The target is a bacterial XRE family transcriptional regulator: MPMFDALIEARVEAGLTQAQVAERMGTKAPAVARLESALVTGKHSPSIATLQKYAAAVGKRVELRFV

The starting design is a 94-residue minibinder: SDEDVENITLDEVKAVLKNYDRLAPLLRAQRGSSDPVTINIPAKDAFEVVKKYKKAGGDDDDLVIEVGGYTFDKGFIKFILRTLLEALNILRAQ

Predicted structure:
């Protein structure tokens, strides 16, 4: 199970488009698309600061769980 | 304290991780009522990240550690350590 699945699901659950998230983050839709691609693949993991900003844009706060 | 974040031992990390299933809900209750979004890290990978961080010495702000197919920058590693320290404090209060 990819580490960031809950983050990807959080945007969809909130009913927000990538463009709406981008607006809240102060960036552009392609940047959010690249961020979400990185969350799926894991090959270019985003910084924790970027993950926290993305989570805040969908009304969430990042929590770690060790499984 | 912030110095305690850097001083958590591998034995303490192992103890936290061994007990994490029961510690996690207590940690969440301590942090308040927000509905969080969870980043799931396999316990063995979290241990390996901390082990590699301690071997690296901790003075490189551009440090990136690769474990389990993911990369962890220094900020991310410190977030892991802070979470482990908070859980350790709960474990010690038991």
């Amino acid at each position: 199970m990819p580490m960031f699945d809950a983050l990807i699901e959080a945007r969809v659950e909130a009913g927000l488009t990538q463009a709406q998230v981008a607006e809240r983050m102060g960036t552009k839709a392609p940047a959010v698309a690249r961020l979400e691609s990185a969350l799926v693949t894991g090959k270019h993991s985003p910084s924790i600061a970027t993950l926290q900003k993305y989570a805040a844009a969908v009304g969430k706060r990042v929590e770690l769980r060790f499984v | 304290s912030d110095e305690d974040v850097e001083n958590i031992t591998l034995d303490e990390v192992k103890a936290v991780l061994k007990n994490y299933d029961r510690l996690a809900p207590l940690l969440r209750a301590q942090r308040g009522s927000s509905d969080p979004v969870t980043i799931n890290i396999p316990a063995k990978d979290a241990f390996e990240v901390v082990k590699k961080y301690k071997k690296a010495g901790g003075d490189d702000d551009d440090l990136v550690i690769e474990v389990g197919g993911y990369t962890f920058d220094k900020g991310f590693i410190k977030f892991i350590l802070r979470t482990l320290l908070e859980a350790l404090n709960i474990l010690r209060a038991q």

The site centres on a target strand running from R61 to V67, along with a nearby hydrophobic patch that includes M3, F4, L7 and I48. The binder lays its first strand alongside, with V37, I39 and I41 making backbone hydrogen bonds. Its third helix covers the target's I48, L64 and F66, its first helix reaches E63, R65 and F66, and its third strand meets M3, F4 and the loop around S45.

All structures and effects on binding here are computed estimates, and none has been tested by experiment. Each candidate is compared with the reference, the best design up to that point, beginning with the starting design.

## Candidate 1: L17H

Q: Is the L17H variant predicted to strengthen or weaken binding to the target?

A: Neither; predicted binding stays about the same. L17, in the binder's first helix, rests against the target's F66, and histidine keeps that contact. Its ring seems an adequate substitute, although the binder's I41 loses touch with F66. The reference keeps leucine.

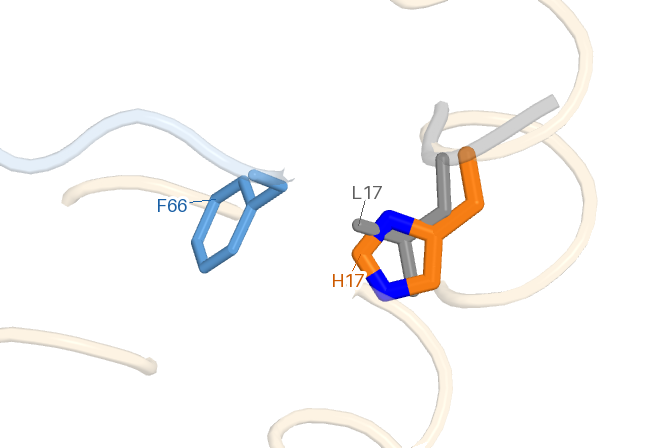
L17H beside the target's F66, with the old side chain in gray, the new one in orange and target residues in blue. The close-ups each come from a single predicted structure, whose polar contacts are dashed; the text goes by what most predictions agree on, which may be fewer bonds.

## Candidate 2: R31D

Q: Does R31D improve complementarity at the interface?

A: No, modelled binding is essentially unchanged. R31, also in the first helix, only grazes the target's E63. Aspartate reverses the charge and forms a salt bridge with the target's R61 instead. Exposed charge pairs compete with water, which may be why this one adds so little. The mutation is not kept.

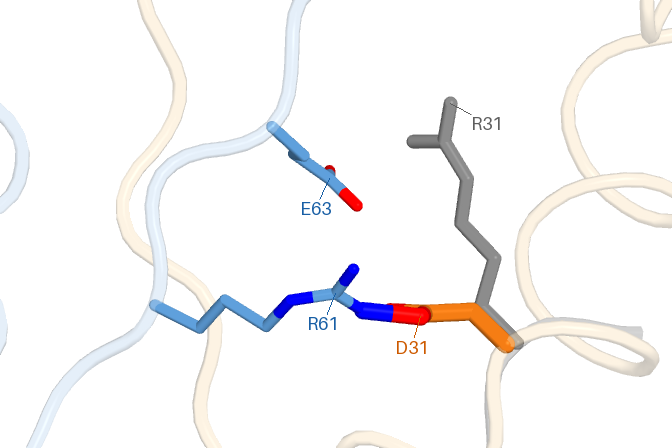
R31D with the target's R61 and E63.

## Candidate 3: P36Q

Q: Does P36Q favour binding or disfavour it?

A: Neither, the prediction suggests. P36, in the binder's first strand, touches the target's E63, while glutamine reaches both E63 and R61. The binder's T38 gains a hydrogen bond to E63, but its D35 loses a salt bridge to the target's K60, and its N40 loses a backbone hydrogen bond to M3. Gains and losses may cancel, and the reference stands.

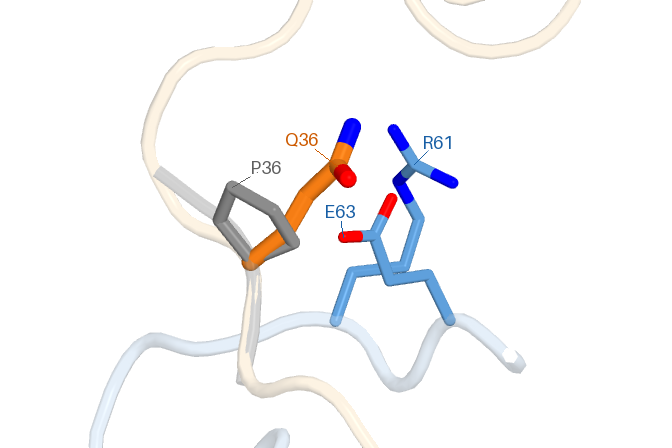
P36Q with the target's R61 and E63.

## Candidate 4: T71S

Q: Is T71S predicted to strengthen or weaken binding?

A: Neither; the estimate hardly moves. T71, in the third strand, hydrogen-bonds through its backbone to the target's S45. Serine preserves that bond, and threonine's extra methyl group appears dispensable. The mutation is set aside.

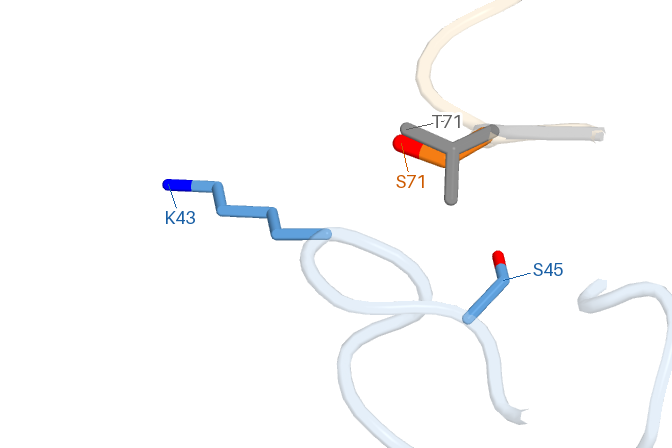
T71S near the target's K43 and S45.

## Candidate 5: R31E

Q: Does R31E improve the fit to the target?

A: No, predicted binding is about level. Arginine's glancing contact with the target's E63 disappears, and glutamate finds no lasting partner. With both acidic replacements making little difference, this first-helix position looks peripheral. R31 stays.

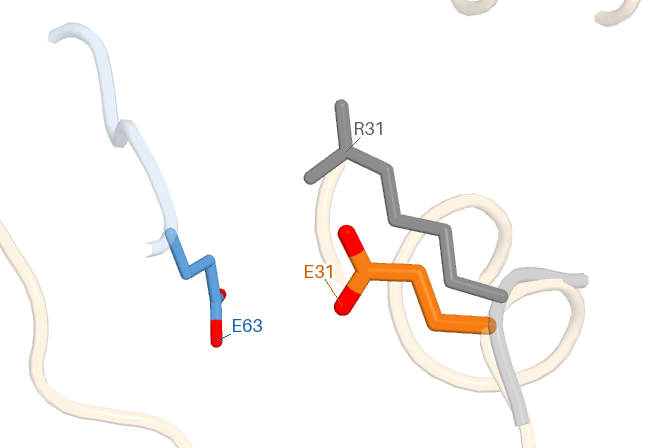
R31E near the target's E63.

## Candidate 6: F79G

Q: Does F79G favour binding or disfavour it?

A: It disfavours it in the model. F79 projects from the third helix onto the target's I48, V62 and L64, whereas glycine only brushes L64. New hydrogen bonds from the binder's T71 to the target's backbone do not compensate. Removing the side chain probably leaves a hydrophobic gap, and glycine may also loosen the helix. The reference keeps F79.

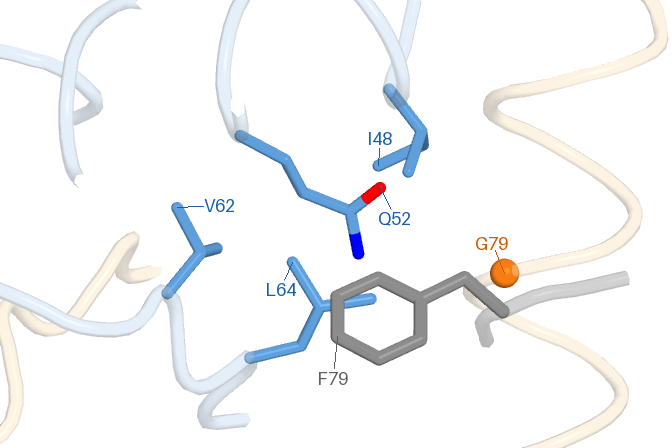
F79G among the target's I48, Q52, V62 and L64.

## Candidate 7: R28N

Q: Is R28N expected to strengthen or weaken binding?

A: Neither; expected binding is much the same. R28, in the first helix, forms a salt bridge with the target's E63. Asparagine replaces it with a hydrogen bond to the same residue, suggesting that a positive charge is optional here. The reference is unchanged.

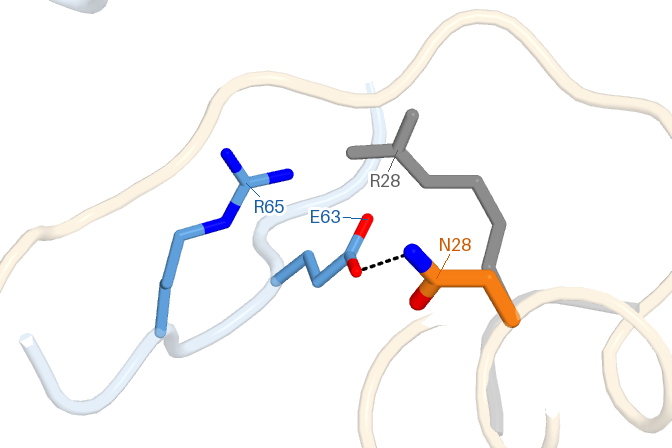
R28N with the target's E63 and R65.

## Candidate 8: R28E

Q: Does R28E improve complementarity with the target?

A: No, computed binding holds steady. Glutamate gives up arginine's salt bridge with the target's E63 and makes one with R65. The target offers both charges side by side, which likely explains why either sign finds a partner. R28 is retained.

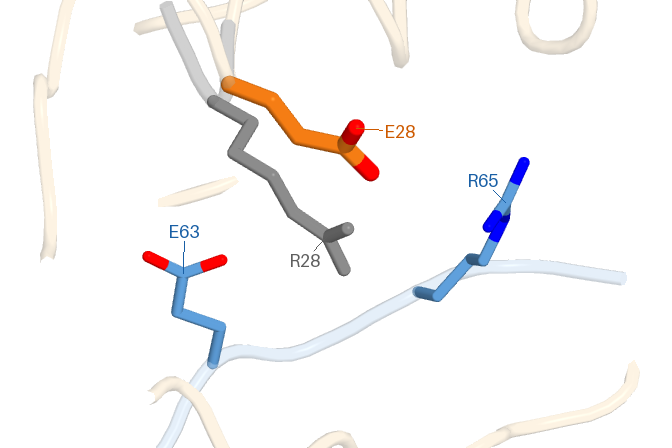
R28E alongside the target's E63 and R65.

## Candidate 9: T83F

Q: Does T83F favour binding or disfavour it?

A: Neither, by the model's estimate. T83, in the third helix, lies against the target's L64 and F66. Phenylalanine keeps both contacts and extends to E63. There is apparently room for a ring, but no clear reward for adding one, so threonine stays.

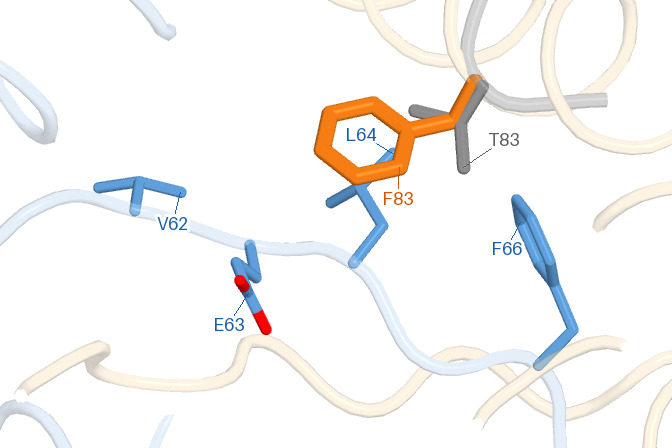
T83F with the target's V62, E63, L64 and F66.

## Candidate 10: G75S

Q: Is G75S predicted to strengthen or weaken binding?

A: Neither; the prediction is about even. G75, in the third helix, just skims the target's I48, and so does serine. Elsewhere, the binder's S33 gains a hydrogen bond to the target's R61, while its D73 loses contact with S47. The small addition seems to fit without contributing, and it is not carried forward.

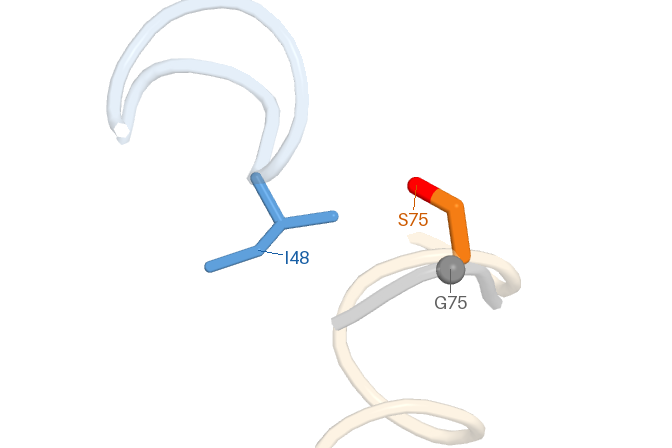
G75S beside the target's I48.

## Candidate 11: F76E

Q: Does F76E improve complementarity at the interface?

A: No, predicted binding becomes far worse. F76, in the third helix, nestles among the target's F4, I48 and L51. Glutamate loses F4 and L51, instead touching I48 and A49 and hydrogen-bonding to their backbone. The binder's V37 and I39 also shed hydrophobic contacts. A charged group is probably a poor match for this oily patch, even with new hydrogen bonds available. F76 stays.

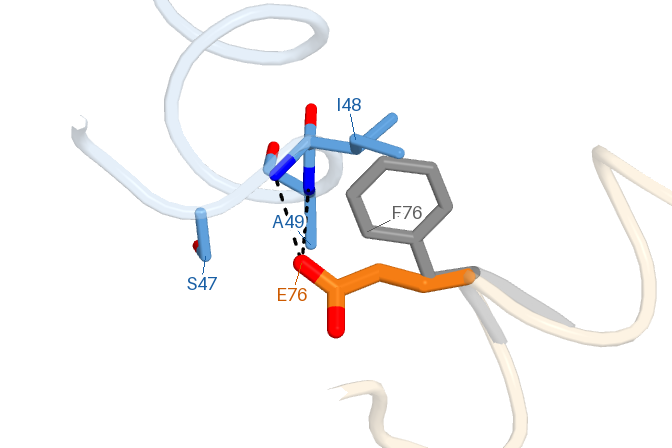
F76E with the target's S47, I48 and A49, the old binder laid onto the new pose.

## Candidate 12: F76Y

Q: Does F76Y favour binding or disfavour it?

A: It is predicted to disfavour it. Tyrosine adds only a hydroxyl, yet of phenylalanine's partners on the target it keeps I48 and loses F4 and L51. Together with the glutamate result, this suggests a snug, nonpolar space with little tolerance for a polar tip. The reference again keeps F76.

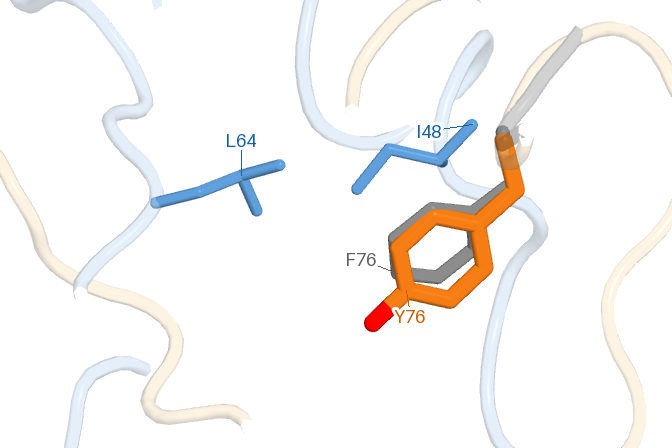
F76Y with the target's I48 and L64, the old binder laid onto the new pose.

## Candidate 13: Y70E

Q: Is Y70E predicted to strengthen or weaken binding?

A: It is predicted to weaken it. Y70, in the third strand, lies against the target's M3, F4 and G42 and hydrogen-bonds to the backbone of M3. Glutamate holds no stable contact with the target. Tyrosine's broad ring and hydroxyl seem to secure this side of the interface together, and it remains in the reference.

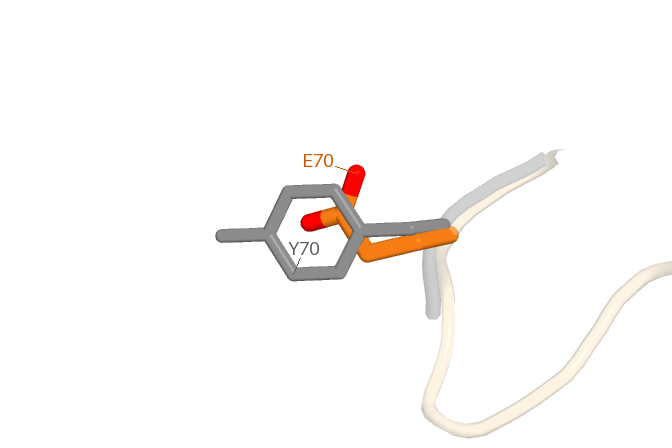
Y70E with the old binder laid onto the new pose and no target residue close enough to be drawn.

## Candidate 14: I41M

Q: Does I41M improve the fit to the target?

A: No, modelled binding stays about where it was. I41, in the first strand, touches the target's M3 and F66 and makes backbone hydrogen bonds with R65 and V67. Methionine reproduces all of this, so either hydrophobic shape appears to serve. Isoleucine is kept.

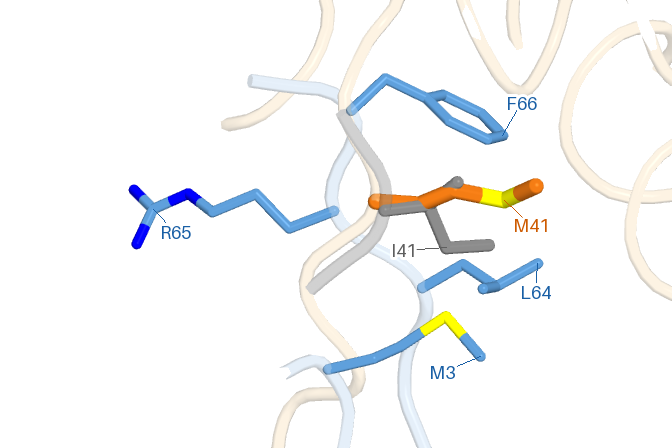
I41M among the target's M3, L64, R65 and F66.

## Candidate 15: F79I

Q: Does F79I favour binding or disfavour it?

A: Neither, it seems from the prediction. Isoleucine loses phenylalanine's contact with the target's V62 but still covers I48 and L64, and the binder's F76 now reaches L64 too. Set against glycine, this suggests that position 79 needs hydrophobic bulk, though not necessarily a ring. The reference stands.

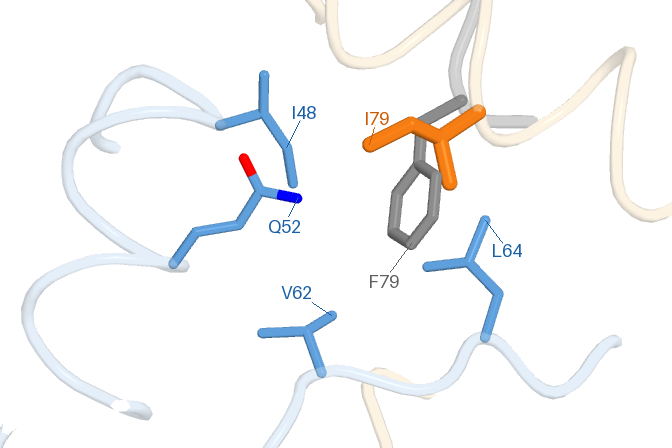
F79I among the target's I48, Q52, V62 and L64.

## Candidate 16: L17E

Q: Is L17E expected to strengthen or weaken binding?

A: It is expected to weaken it. Glutamate loses leucine's contact with the target's F66 and finds no replacement. Other first-helix contacts rearrange: the binder's Y20 leaves the target's R65, and its R28 loses the salt bridge to E63. Histidine kept the F66 contact and was tolerated, so covering that ring is probably what matters. L17 stays.

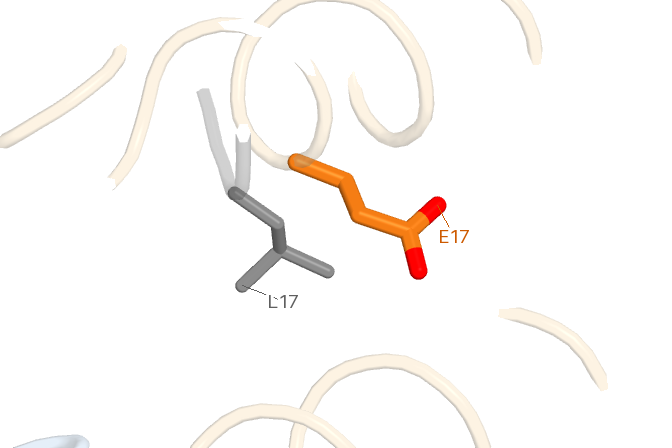
L17E with the old binder laid onto the new pose and no target residue near enough to be drawn.

## Candidate 17: P36F

Q: Does P36F improve complementarity at the interface?

A: Yes, predicted binding improves. Where proline touches only the target's E63, phenylalanine lies against both R61 and E63. The binder's T38 gains a hydrogen bond to E63, while its D35 loses the salt bridge to K60. Glutamine produced these same changes without a benefit, so the contacts alone do not explain the gain. A broad, rigid ring may simply sit better against those long side chains. The P36F design becomes the reference.

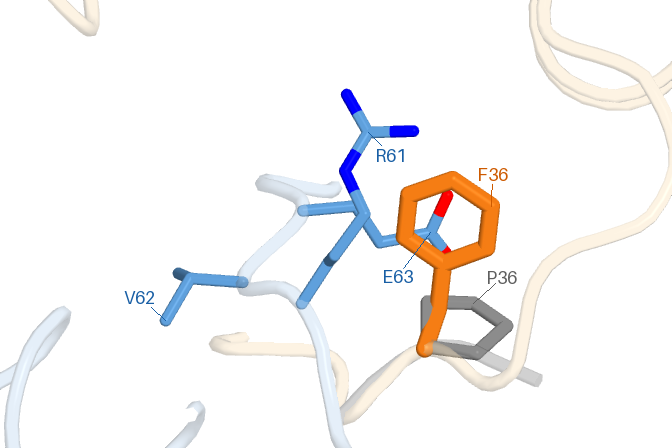
P36F with the target's R61, V62 and E63.

## Candidate 18: T71K

Q: Does T71K favour binding or disfavour it?

A: It favours it in the model. In the P36F reference, T71 hydrogen-bonds to the target's S45 through both its backbone and its side chain. Lysine keeps the backbone bond and trades the other for close packing against S45.

The binder's Y70 shifts toward S45, giving up its contact with G42 and its hydrogen bond to M3. The binder's F76 loses the target's F4, but its I39 regains L7 and its N40 regains the backbone bond to M3. Lysine makes no salt bridge, so the gain may come from its length, which serine lacked, and from this resettling. P36F+T71K becomes the reference.

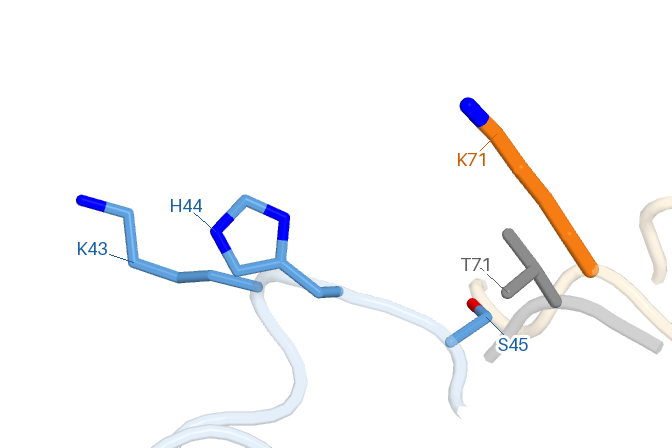
T71K with the target's K43, H44 and S45.

## Candidate 19: Y70L

Q: Is Y70L predicted to strengthen or weaken binding?

A: It is predicted to weaken it sharply. In the current reference, Y70 touches the target's M3, F4, S45 and P46 and hydrogen-bonds to the backbone of P46. Leucine contacts only M1 and M3 and has no hydroxyl to offer. Since glutamate also lost ground here, neither polarity nor hydrophobicity alone seems enough to replace tyrosine. The reference keeps Y70.

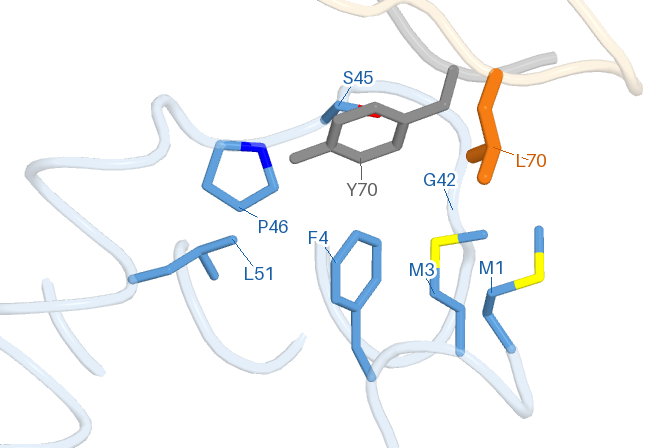
Y70L with the target's M1, M3, F4, G42, S45, P46 and L51.

## What the target wants

The best design is P36F+T71K, which has a confidently modelled interface and is predicted to bind far better than the starting design: SDEDVENITLDEVKAVLKNYDRLAPLLRAQRGSSDFVTINIPAKDAFEVVKKYKKAGGDDDDLVIEVGGYKFDKGFIKFILRTLLEALNILRAQ

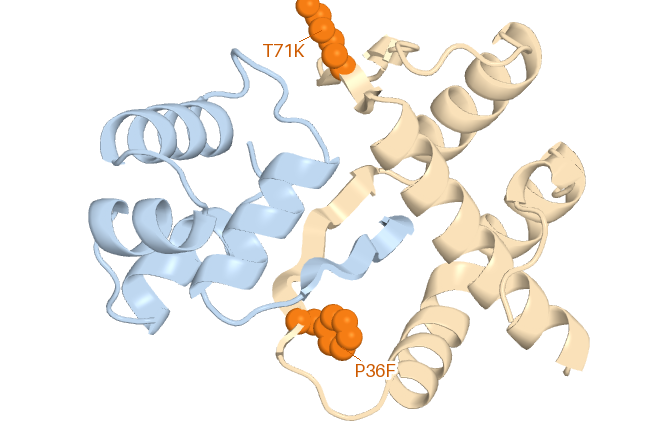
The whole final complex, with the target in pale blue, the binder in pale orange and the side chains changed by P36F+T71K as orange spheres.

The predictions favour a binder that pairs with the target's R61 to V67 strand and covers the hydrophobic surface beside it. The binder's V37, I39 and I41 supply both backbone bonds and nonpolar packing. Of these, only position 41 was varied, and it accepts methionine.

The most demanding binder positions appear to be 76, where phenylalanine meets the patch around the target's I48, and 70, where tyrosine combines a ring with a hydrogen bond to the target's backbone. Position 79 wants a sizeable hydrophobic side chain, and position 17 one that can rest against the target's F66. The predicted gains come from phenylalanine at 36, across the target's R61 and E63, and lysine at 71, against S45.

The models argue against glutamate at binder positions 17, 70 and 76, an added hydroxyl at 76, leucine at 70 and glycine at 79. Changing the charge at 28 or 31 makes little predicted difference, as does adding bulk at 75 or 83. Overall, the predictions favour close packing around the paired strands over new salt bridges at the rim.